# Side-chain swaps in an antibody against a RelE/ParE family toxin

The target is a RelE/ParE family toxin from a type II toxin-antitoxin system of a Chloroflexota bacterium. The site is mostly helical, with a short strand and a loop alongside.

Target sequence: MYAIEEGAEFRGQVFDLHPKRFKQVYLRLSALQLNPRPPDAQMLDENIYRVRVGPYRISYEIDDERRRVRVFLLEVMAEGE

Starting antibody Fv: VH: EVQLQQSGAELVKAGASVKLSCPASGLTSIFQESHWVKQRPEQGLEWIGRIDLQTGETKFDPKFQGKATITADTSSNTAYLQLSSLTSEDTAVYYCAREHLFAMAYWGQGTTLTVSS VL: DIQMTQSSSSFSVSLGDRVTITCKATEDIKDKWAWYQQKPGSAPRLLISGDDDPETGVPSRFSGSGSGKDYTLSITSLQTEDVATYYCQQVNDSSYTFGGGTKLEIK

Structure prediction before any mutation:
Amino acid sequence: MYAIEEGAEFRGQVFDLHPKRFKQVYLRLSALQLNPRPPDAQMLDENIYRVRVGPYRISYEIDDERRRVRVFLLEVMAEGE
Amino acid sequence: EVQLQQSGAELVKAGASVKLSCPASGLTSIFQESHWVKQRPEQGLEWIGRIDLQTGETKFDPKFQGKATITADTSSNTAYLQLSSLTSEDTAVYYCAREHLFAMAYWGQGTTLTVSS
Amino acid sequence: DIQMTQSSSSFSVSLGDRVTITCKATEDIKDKWAWYQQKPGSAPRLLISGDDDPETGVPSRFSGSGSGKDYTLSITSLQTEDVATYYCQQVNDSSYTFGGGTKLEIK
């Protein structure tokens, strides 16, 4: 199981969400603890991935040696992305 | 399974200080916030404050500024509440709670503090 | 910080009643709220929050609603085990303020 580390910018973004949206994000982070490379993950760079959560996407970095996932950004998806 | 097992009842003299503990188990590592709540006999709930267990940041209700200090030991997953300059007004049950999804979802059993003259 | 006012400190109720407990905030809390139940001698129990999903083990007769500054907890068909004190809480600012509580008593 991977540990989730939430970056300061990401924390600020998520804490401003409506409770229902926050719950969606929370549940996705919980799933990344079990599998940080789900089938729908988009690789952006070495060890950097992005997944969709409802109208958002979250970007994170995987450190397999330490078994950590650092989540650093939440973005609102544009139409058609 | 999430469990918060608070330290036992305390009987302390007025003017002294006390430190209550709340070790927790079964929690995830995501958004770890710990809260303390006061309840005097036959009274309502009073939120004391909280600590972010990852950063150590604290926030308090203004009523408890200077009275309460909240600390944590991340290695033992334990939060602490210290109360200073105790008076009879501090006689109460003190609850610790852990936040989940913007709500205090997991509660300890409470610690009874009695302040004697 | 944000204050929460529960309009009644107690209600006299009968089994099977529909009970509505209201809570008013001093400012918009953006649906960031929670309701707790407390029985004598026990810690409070989270019932429901602004994500509208009742907590595990909370009967479906409990529901929460509201917007802006005005929020309610509803209990349909009151049962004996629902006799308790109920607290609202705002969680919109980092201060997590409780309401004063509403005690349900059998008449």
């Amino acid at each position: 199981m991977y540990a989730i580390e939430e970056g300061a910018e990401f924390r600020g973004q998520v804490f401003d969400l409506h409770p229902k949206r926050f719950k969606q994000v929370y549940l996705r982070l919980s799933a990344l603890q079990l599998n940080p490379r789900p089938p729908d993950a988009q690789m952006l760079d070495e060890n950097i991935y992005r997944v969709r959560v409802g109208p958002y996407r979250i970007s994170y970095e995987i450190d397999d040696e330490r078994r950590r996932v650092r989540v650093f950004l939440l973005e609102v998806m544009a139409e058609g992305e | 399974e999430v469990q918060l097992q608070q330290s036992g009842a305390e009987l302390v003299k007025a003017g002294a200080s006390v430190k209550l503990s709340c070790p927790a188990s079964g929690l995830t590592s995501i958004f770890q916030e710990s809260h303390w709540v006061k309840q005097r006999p036959e009274q309502g709930l009073e939120w004391i404050g909280r600590i972010d267990l990852q950063t150590g940041e604290t926030k308090f209700d203004p009523k408890f500024q200077g009275k309460a200090t909240i600390t944590a030991d991340t290695s033992s997953n334990t939060a602490y509440l210290q109360l200073s300059s105790l008076t009879s007004e501090d006689t109460a049950v003190y609850y610790c709670a852990r936040e989940h999804l913007f709500a205090m979802a997991y509660w300890g059993q409470g610690t009874t503090l009695t302040v004697s003259s | 910080d944000i204050q929460m006012t529960q309009s009644s400190s107690s209600f006299s109720v009968s089994l099977g009643d529909r009970v509505t407990i209201t809570c008013k905030a001093t400012e918009d809390i953006k649906d960031k709220w929670a309701w707790y139940q407390q029985k004598p001698g026990s810690a409070p129990r989270l019932l429901i929050s602004g994500d509208d999903d009742p907590e595990t083990g909370v009967p479906s007769r409990f529901s929460g609603s509201g917007s802006g500054k005005d929020y309610t907890l509803s209990i349909t068909s009151l049962q004996t085990e629902d006799v308790a004190t109920y607290y609202c809480q705002q969680v919109n600012d980092s201060s997590y303020t409780f309401g004063g509580g509403t005690k349900l008593e059998i008449k």

HC and LC mark the antibody's heavy and light chains, each numbered sequentially; residues without a chain label belong to the toxin. All structures and outcomes here are computed, not measured, and real binding may differ. Each candidate is compared with the parent sequence, the best design so far.

## HC F31L

Q: HC F31 touches E6, F15, F22, Y26 and L29. What happens to predicted binding with leucine there?

A: It decreases. Leucine makes no lasting contact, probably because it lacks the ring's reach and breadth.

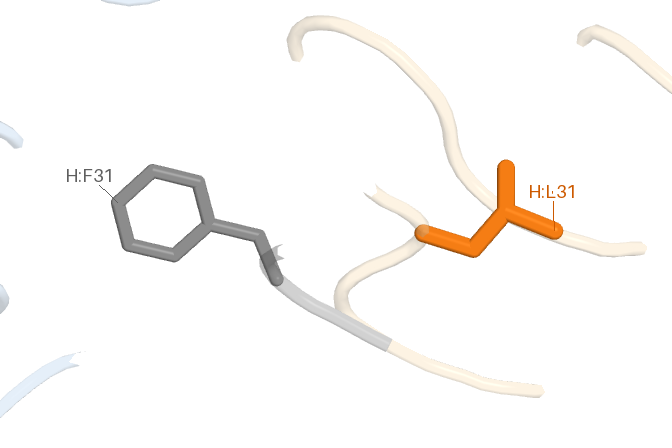
HC F31L, with the old side chain gray and the new orange; toxin residues, blue elsewhere, are too distant to appear. Throughout, dashed lines are the polar contacts of just the one model drawn; the text follows the consensus of the predictions, so the two can differ.

## HC F31Y/LC D31S

Q: HC F31 sits among aromatic toxin residues, and LC D31 hydrogen-bonds to H18. Is predicted binding lost with tyrosine and serine, respectively?

A: Yes, it declines sharply. Tyrosine hydrogen-bonds to E6 and Y26 but leaves F15, F22 and L29, while serine trades H18 for P19. The tyrosine hydroxyl may suit this greasy patch poorly, though either swap could be responsible.

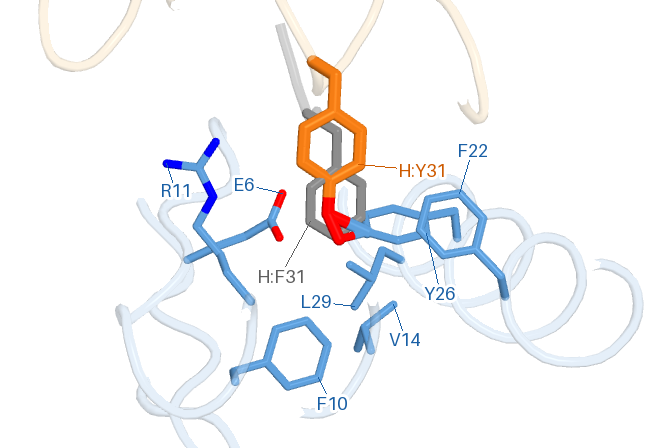
HC F31Y, with toxin residues including E6, F22 and Y26.

## LC K32H

Q: LC K32 lies against P19 and hydrogen-bonds to the F15 backbone. What does histidine do to modelled affinity?

A: Raises it, and this candidate becomes the parent sequence. Histidine keeps P19 and bonds to the L17 backbone instead. Its less flexible side chain may fit this loop better.

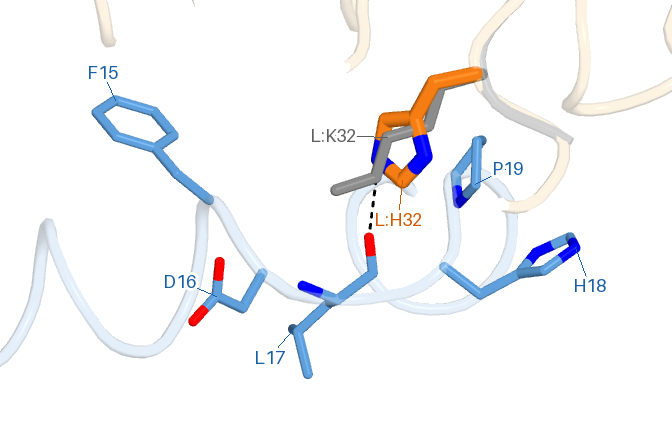
LC K32H beside toxin residues F15 through P19.

## HC L101M

Q: HC L101 rests against F22, K23 and Y26. Is methionine likely to hurt the interaction?

A: Yes, it is predicted to. Methionine exchanges F22 for L27, and neighboring HC F102 loses F15, suggesting that the longer side chain disturbs local packing.

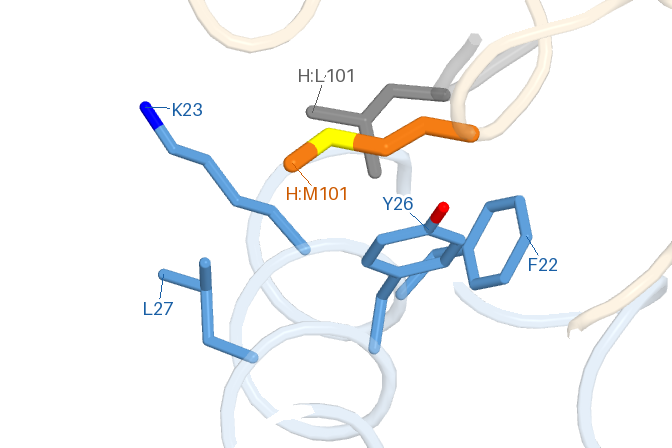
HC L101M with toxin F22, K23, Y26 and L27.

## HC F31R

Q: HC F31 now contacts E6, V14, F15, F22, Y26 and L29. Would arginine tighten or loosen the modelled grip?

A: Loosen it greatly. Arginine forms a salt bridge with E6, hydrogen-bonds to Y26 and keeps F22, but this apparently cannot replace the lost hydrophobic packing.

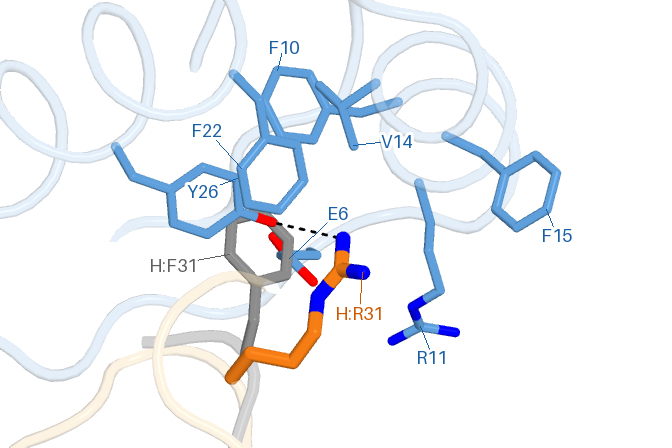
HC F31R, with toxin residues including E6, F22 and Y26.

## HC H100R

Q: HC H100 leans on Y26. What happens if arginine replaces it?

A: Predicted binding stays about level, and the swap is not kept. Arginine only grazes Y26, so close packing here may contribute little.

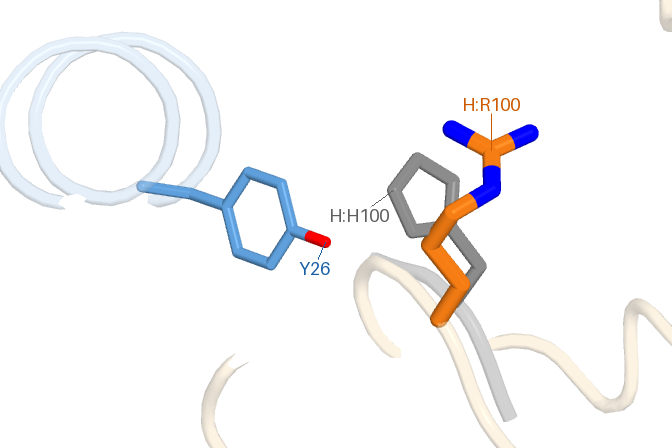
HC H100R beside toxin Y26.

## HC I30T/LC D52S

Q: HC I30 touches I4, E6, Y26, L29, S30 and Q33, while LC D52 forms a salt bridge with K20. Is binding lost with threonine and serine, respectively?

A: Yes, computed binding falls steeply. Both smaller residues merely brush the toxin. Lost packing and lost charge pairing are both plausible causes.

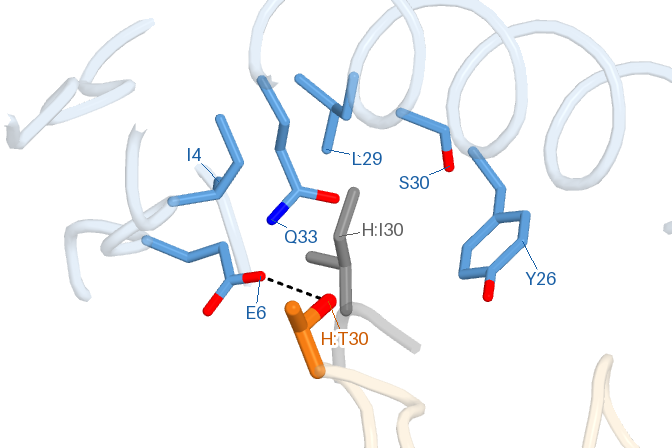
HC I30T, with toxin residues including I4, Y26 and L29.

## HC F102Y/A105E

Q: HC F102 contacts F15, P19 and F22, whereas HC A105 has no stable toxin contact. What do tyrosine and glutamate do to expected affinity?

A: Reduce it. Tyrosine loses F15, glutamate finds no partner, and the salt bridge from LC D52 to K20 disappears. A hydroxyl may be unwelcome on this nonpolar surface, but the added charge could also matter.

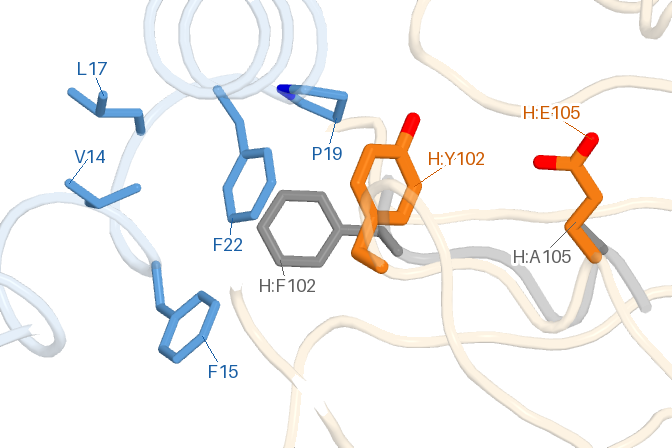
HC F102Y/A105E, with toxin residues including F15, P19 and F22.

## HC L101M/F102Y

Q: HC L101 covers F22, K23 and Y26, and HC F102 covers F15, P19 and F22. Are methionine and tyrosine together likely to hurt?

A: Yes, the modelled interaction weakens. Methionine adds L27 to the leucine's contacts, but tyrosine again misses F15, a loss that may outweigh the gain.

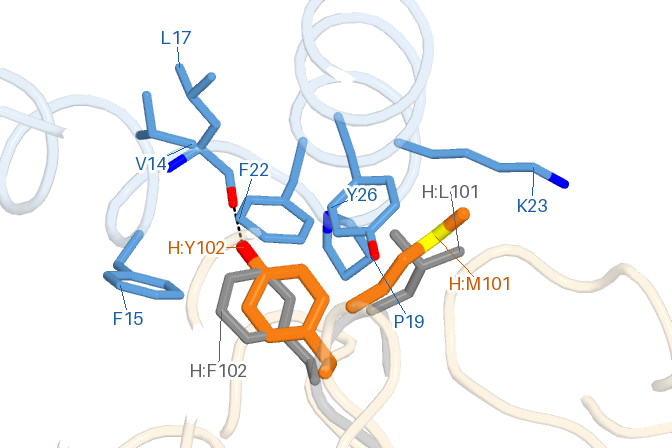
HC L101M/F102Y, with toxin residues including F15, F22 and Y26.

## HC D52T/LC D53T

Q: HC D52 forms a salt bridge with R11, as LC D53 does with K23. Would two threonines tighten or loosen the grip?

A: Neither appreciably, by prediction, so the parent sequence stands. Each threonine hydrogen-bonds to the same partner, perhaps compensating for the missing charge.

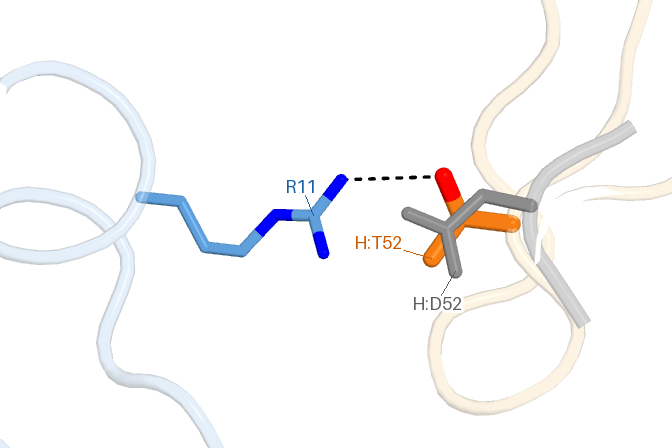
HC D52T beside toxin R11.

## HC D52L/F102M

Q: HC D52 pairs with R11, and HC F102 lies against F15, P19 and F22. What happens with leucine and methionine in their places?

A: Predicted binding increases, and both swaps join LC K32H in the parent sequence. Leucine packs against R11, methionine keeps the ring's partners, and LC H32 gains a bond to the F15 backbone. Better nonpolar fit may outweigh HC R50 now sitting near the like-charged R11, though neither swap can be credited alone.

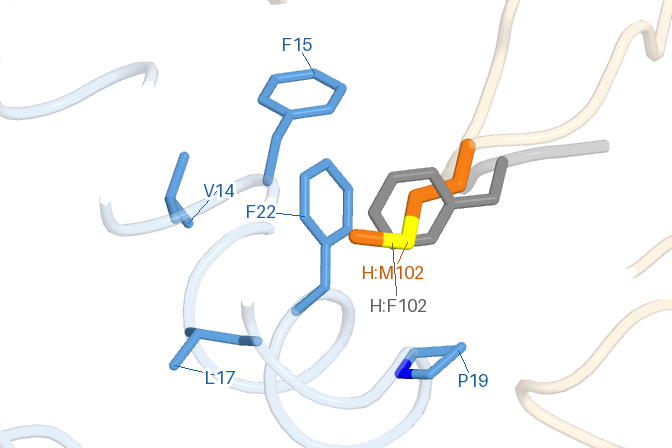
HC F102M, with toxin residues including F15, P19 and F22.

## HC L52S/L101F

Q: HC L52 rests on R11, and HC L101 on F22, K23 and Y26. Is binding lost with serine and phenylalanine?

A: Yes, it is expected to decline. Phenylalanine keeps the same partners, but serine scarcely reaches R11, which also loses a salt bridge with LC D93. Reduced contact with R11 may be the cause, although the bulkier ring could contribute.

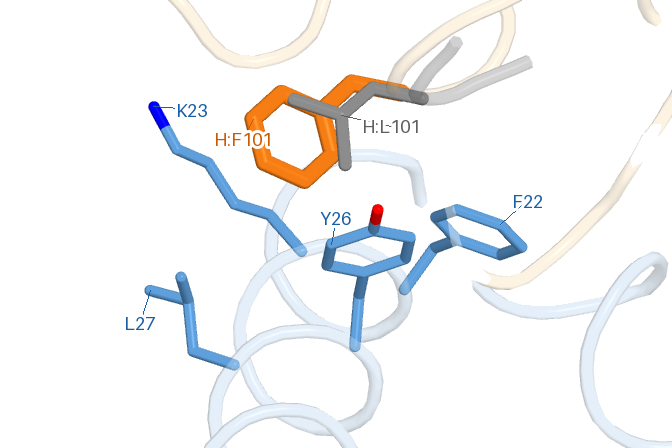
HC L101F with toxin F22, K23, Y26 and L27.

## HC L101M/LC W33F

Q: HC L101 touches F22, K23 and Y26, while LC W33 makes no lasting toxin contact. What do methionine and phenylalanine do to computed affinity?

A: Leave it roughly unchanged, and neither is kept. Methionine retains the leucine's partners, although LC H32 loses F15 and LC D93 loses R11. The contacts do not clearly explain why methionine is tolerated this time.

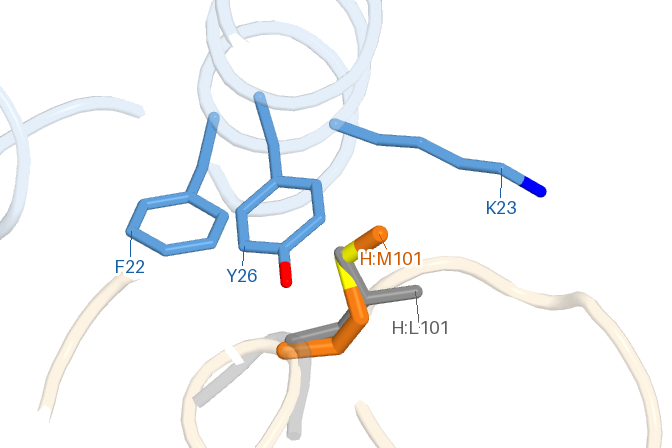
HC L101M with toxin F22, K23 and Y26.

## LC G50R

Q: LC G50 only skims H18, P19 and K20. Is arginine likely to hurt the interaction?

A: Yes, predicted binding suffers. Arginine packs against P19 but brings its positive charge near K20, which probably repels it.

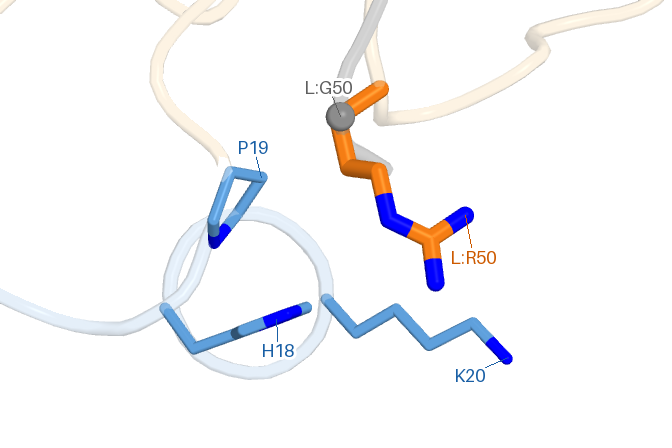
LC G50R with toxin H18, P19 and K20.

## HC F31Q/LC D53A

Q: HC F31 contacts E6, F15, F22 and Y26, and LC D53 pairs with K23. Would glutamine and alanine tighten or loosen the modelled grip?

A: Loosen it substantially. Glutamine holds no steady contact, and alanine cannot form the salt bridge. The other HC F31 swaps point toward the missing ring, but both losses may count.

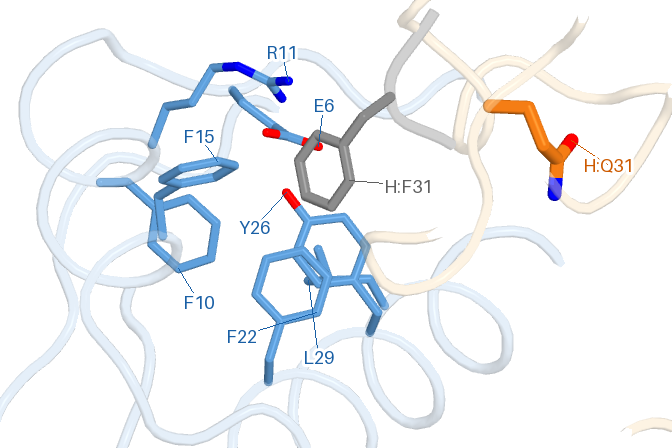
HC F31Q, with toxin residues including E6, F15, F22 and Y26.

## LC K32H/HC D52L/HC F102M

The best design carries these three swaps and is predicted to bind far better than the starting antibody.

Final sequence: VH: EVQLQQSGAELVKAGASVKLSCPASGLTSIFQESHWVKQRPEQGLEWIGRILLQTGETKFDPKFQGKATITADTSSNTAYLQLSSLTSEDTAVYYCAREHLMAMAYWGQGTTLTVSS VL: DIQMTQSSSSFSVSLGDRVTITCKATEDIKDHWAWYQQKPGSAPRLLISGDDDPETGVPSRFSGSGSGKDYTLSITSLQTEDVATYYCQQVNDSSYTFGGGTKLEIK

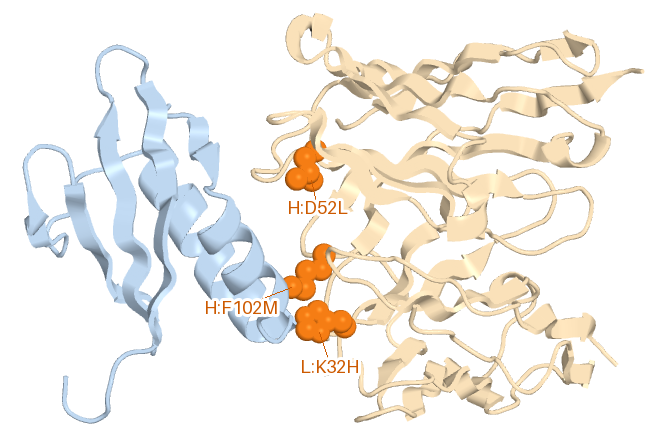
The final complex, with the toxin pale blue, the antibody pale orange and the changed side chains as orange spheres.

The predictions favor a hydrophobic center against toxin F15, F22 and Y26. They prefer phenylalanine at HC 31, where every candidate replacing it fares worse, supported by isoleucine at HC 30 and leucine at HC 101. Methionine at HC 102, which keeps contact with F15, is favored together with leucine at HC 52 against R11.

Around that center, they favor histidine at LC 32 for backbone hydrogen bonds, and acidic or hydrogen-bonding partners for R11 and K23, such as HC E33, LC D93 and LC D53. They argue against positive charge near K20 and, from paired swaps only, against small polar residues at HC 30 and tyrosine at HC 102.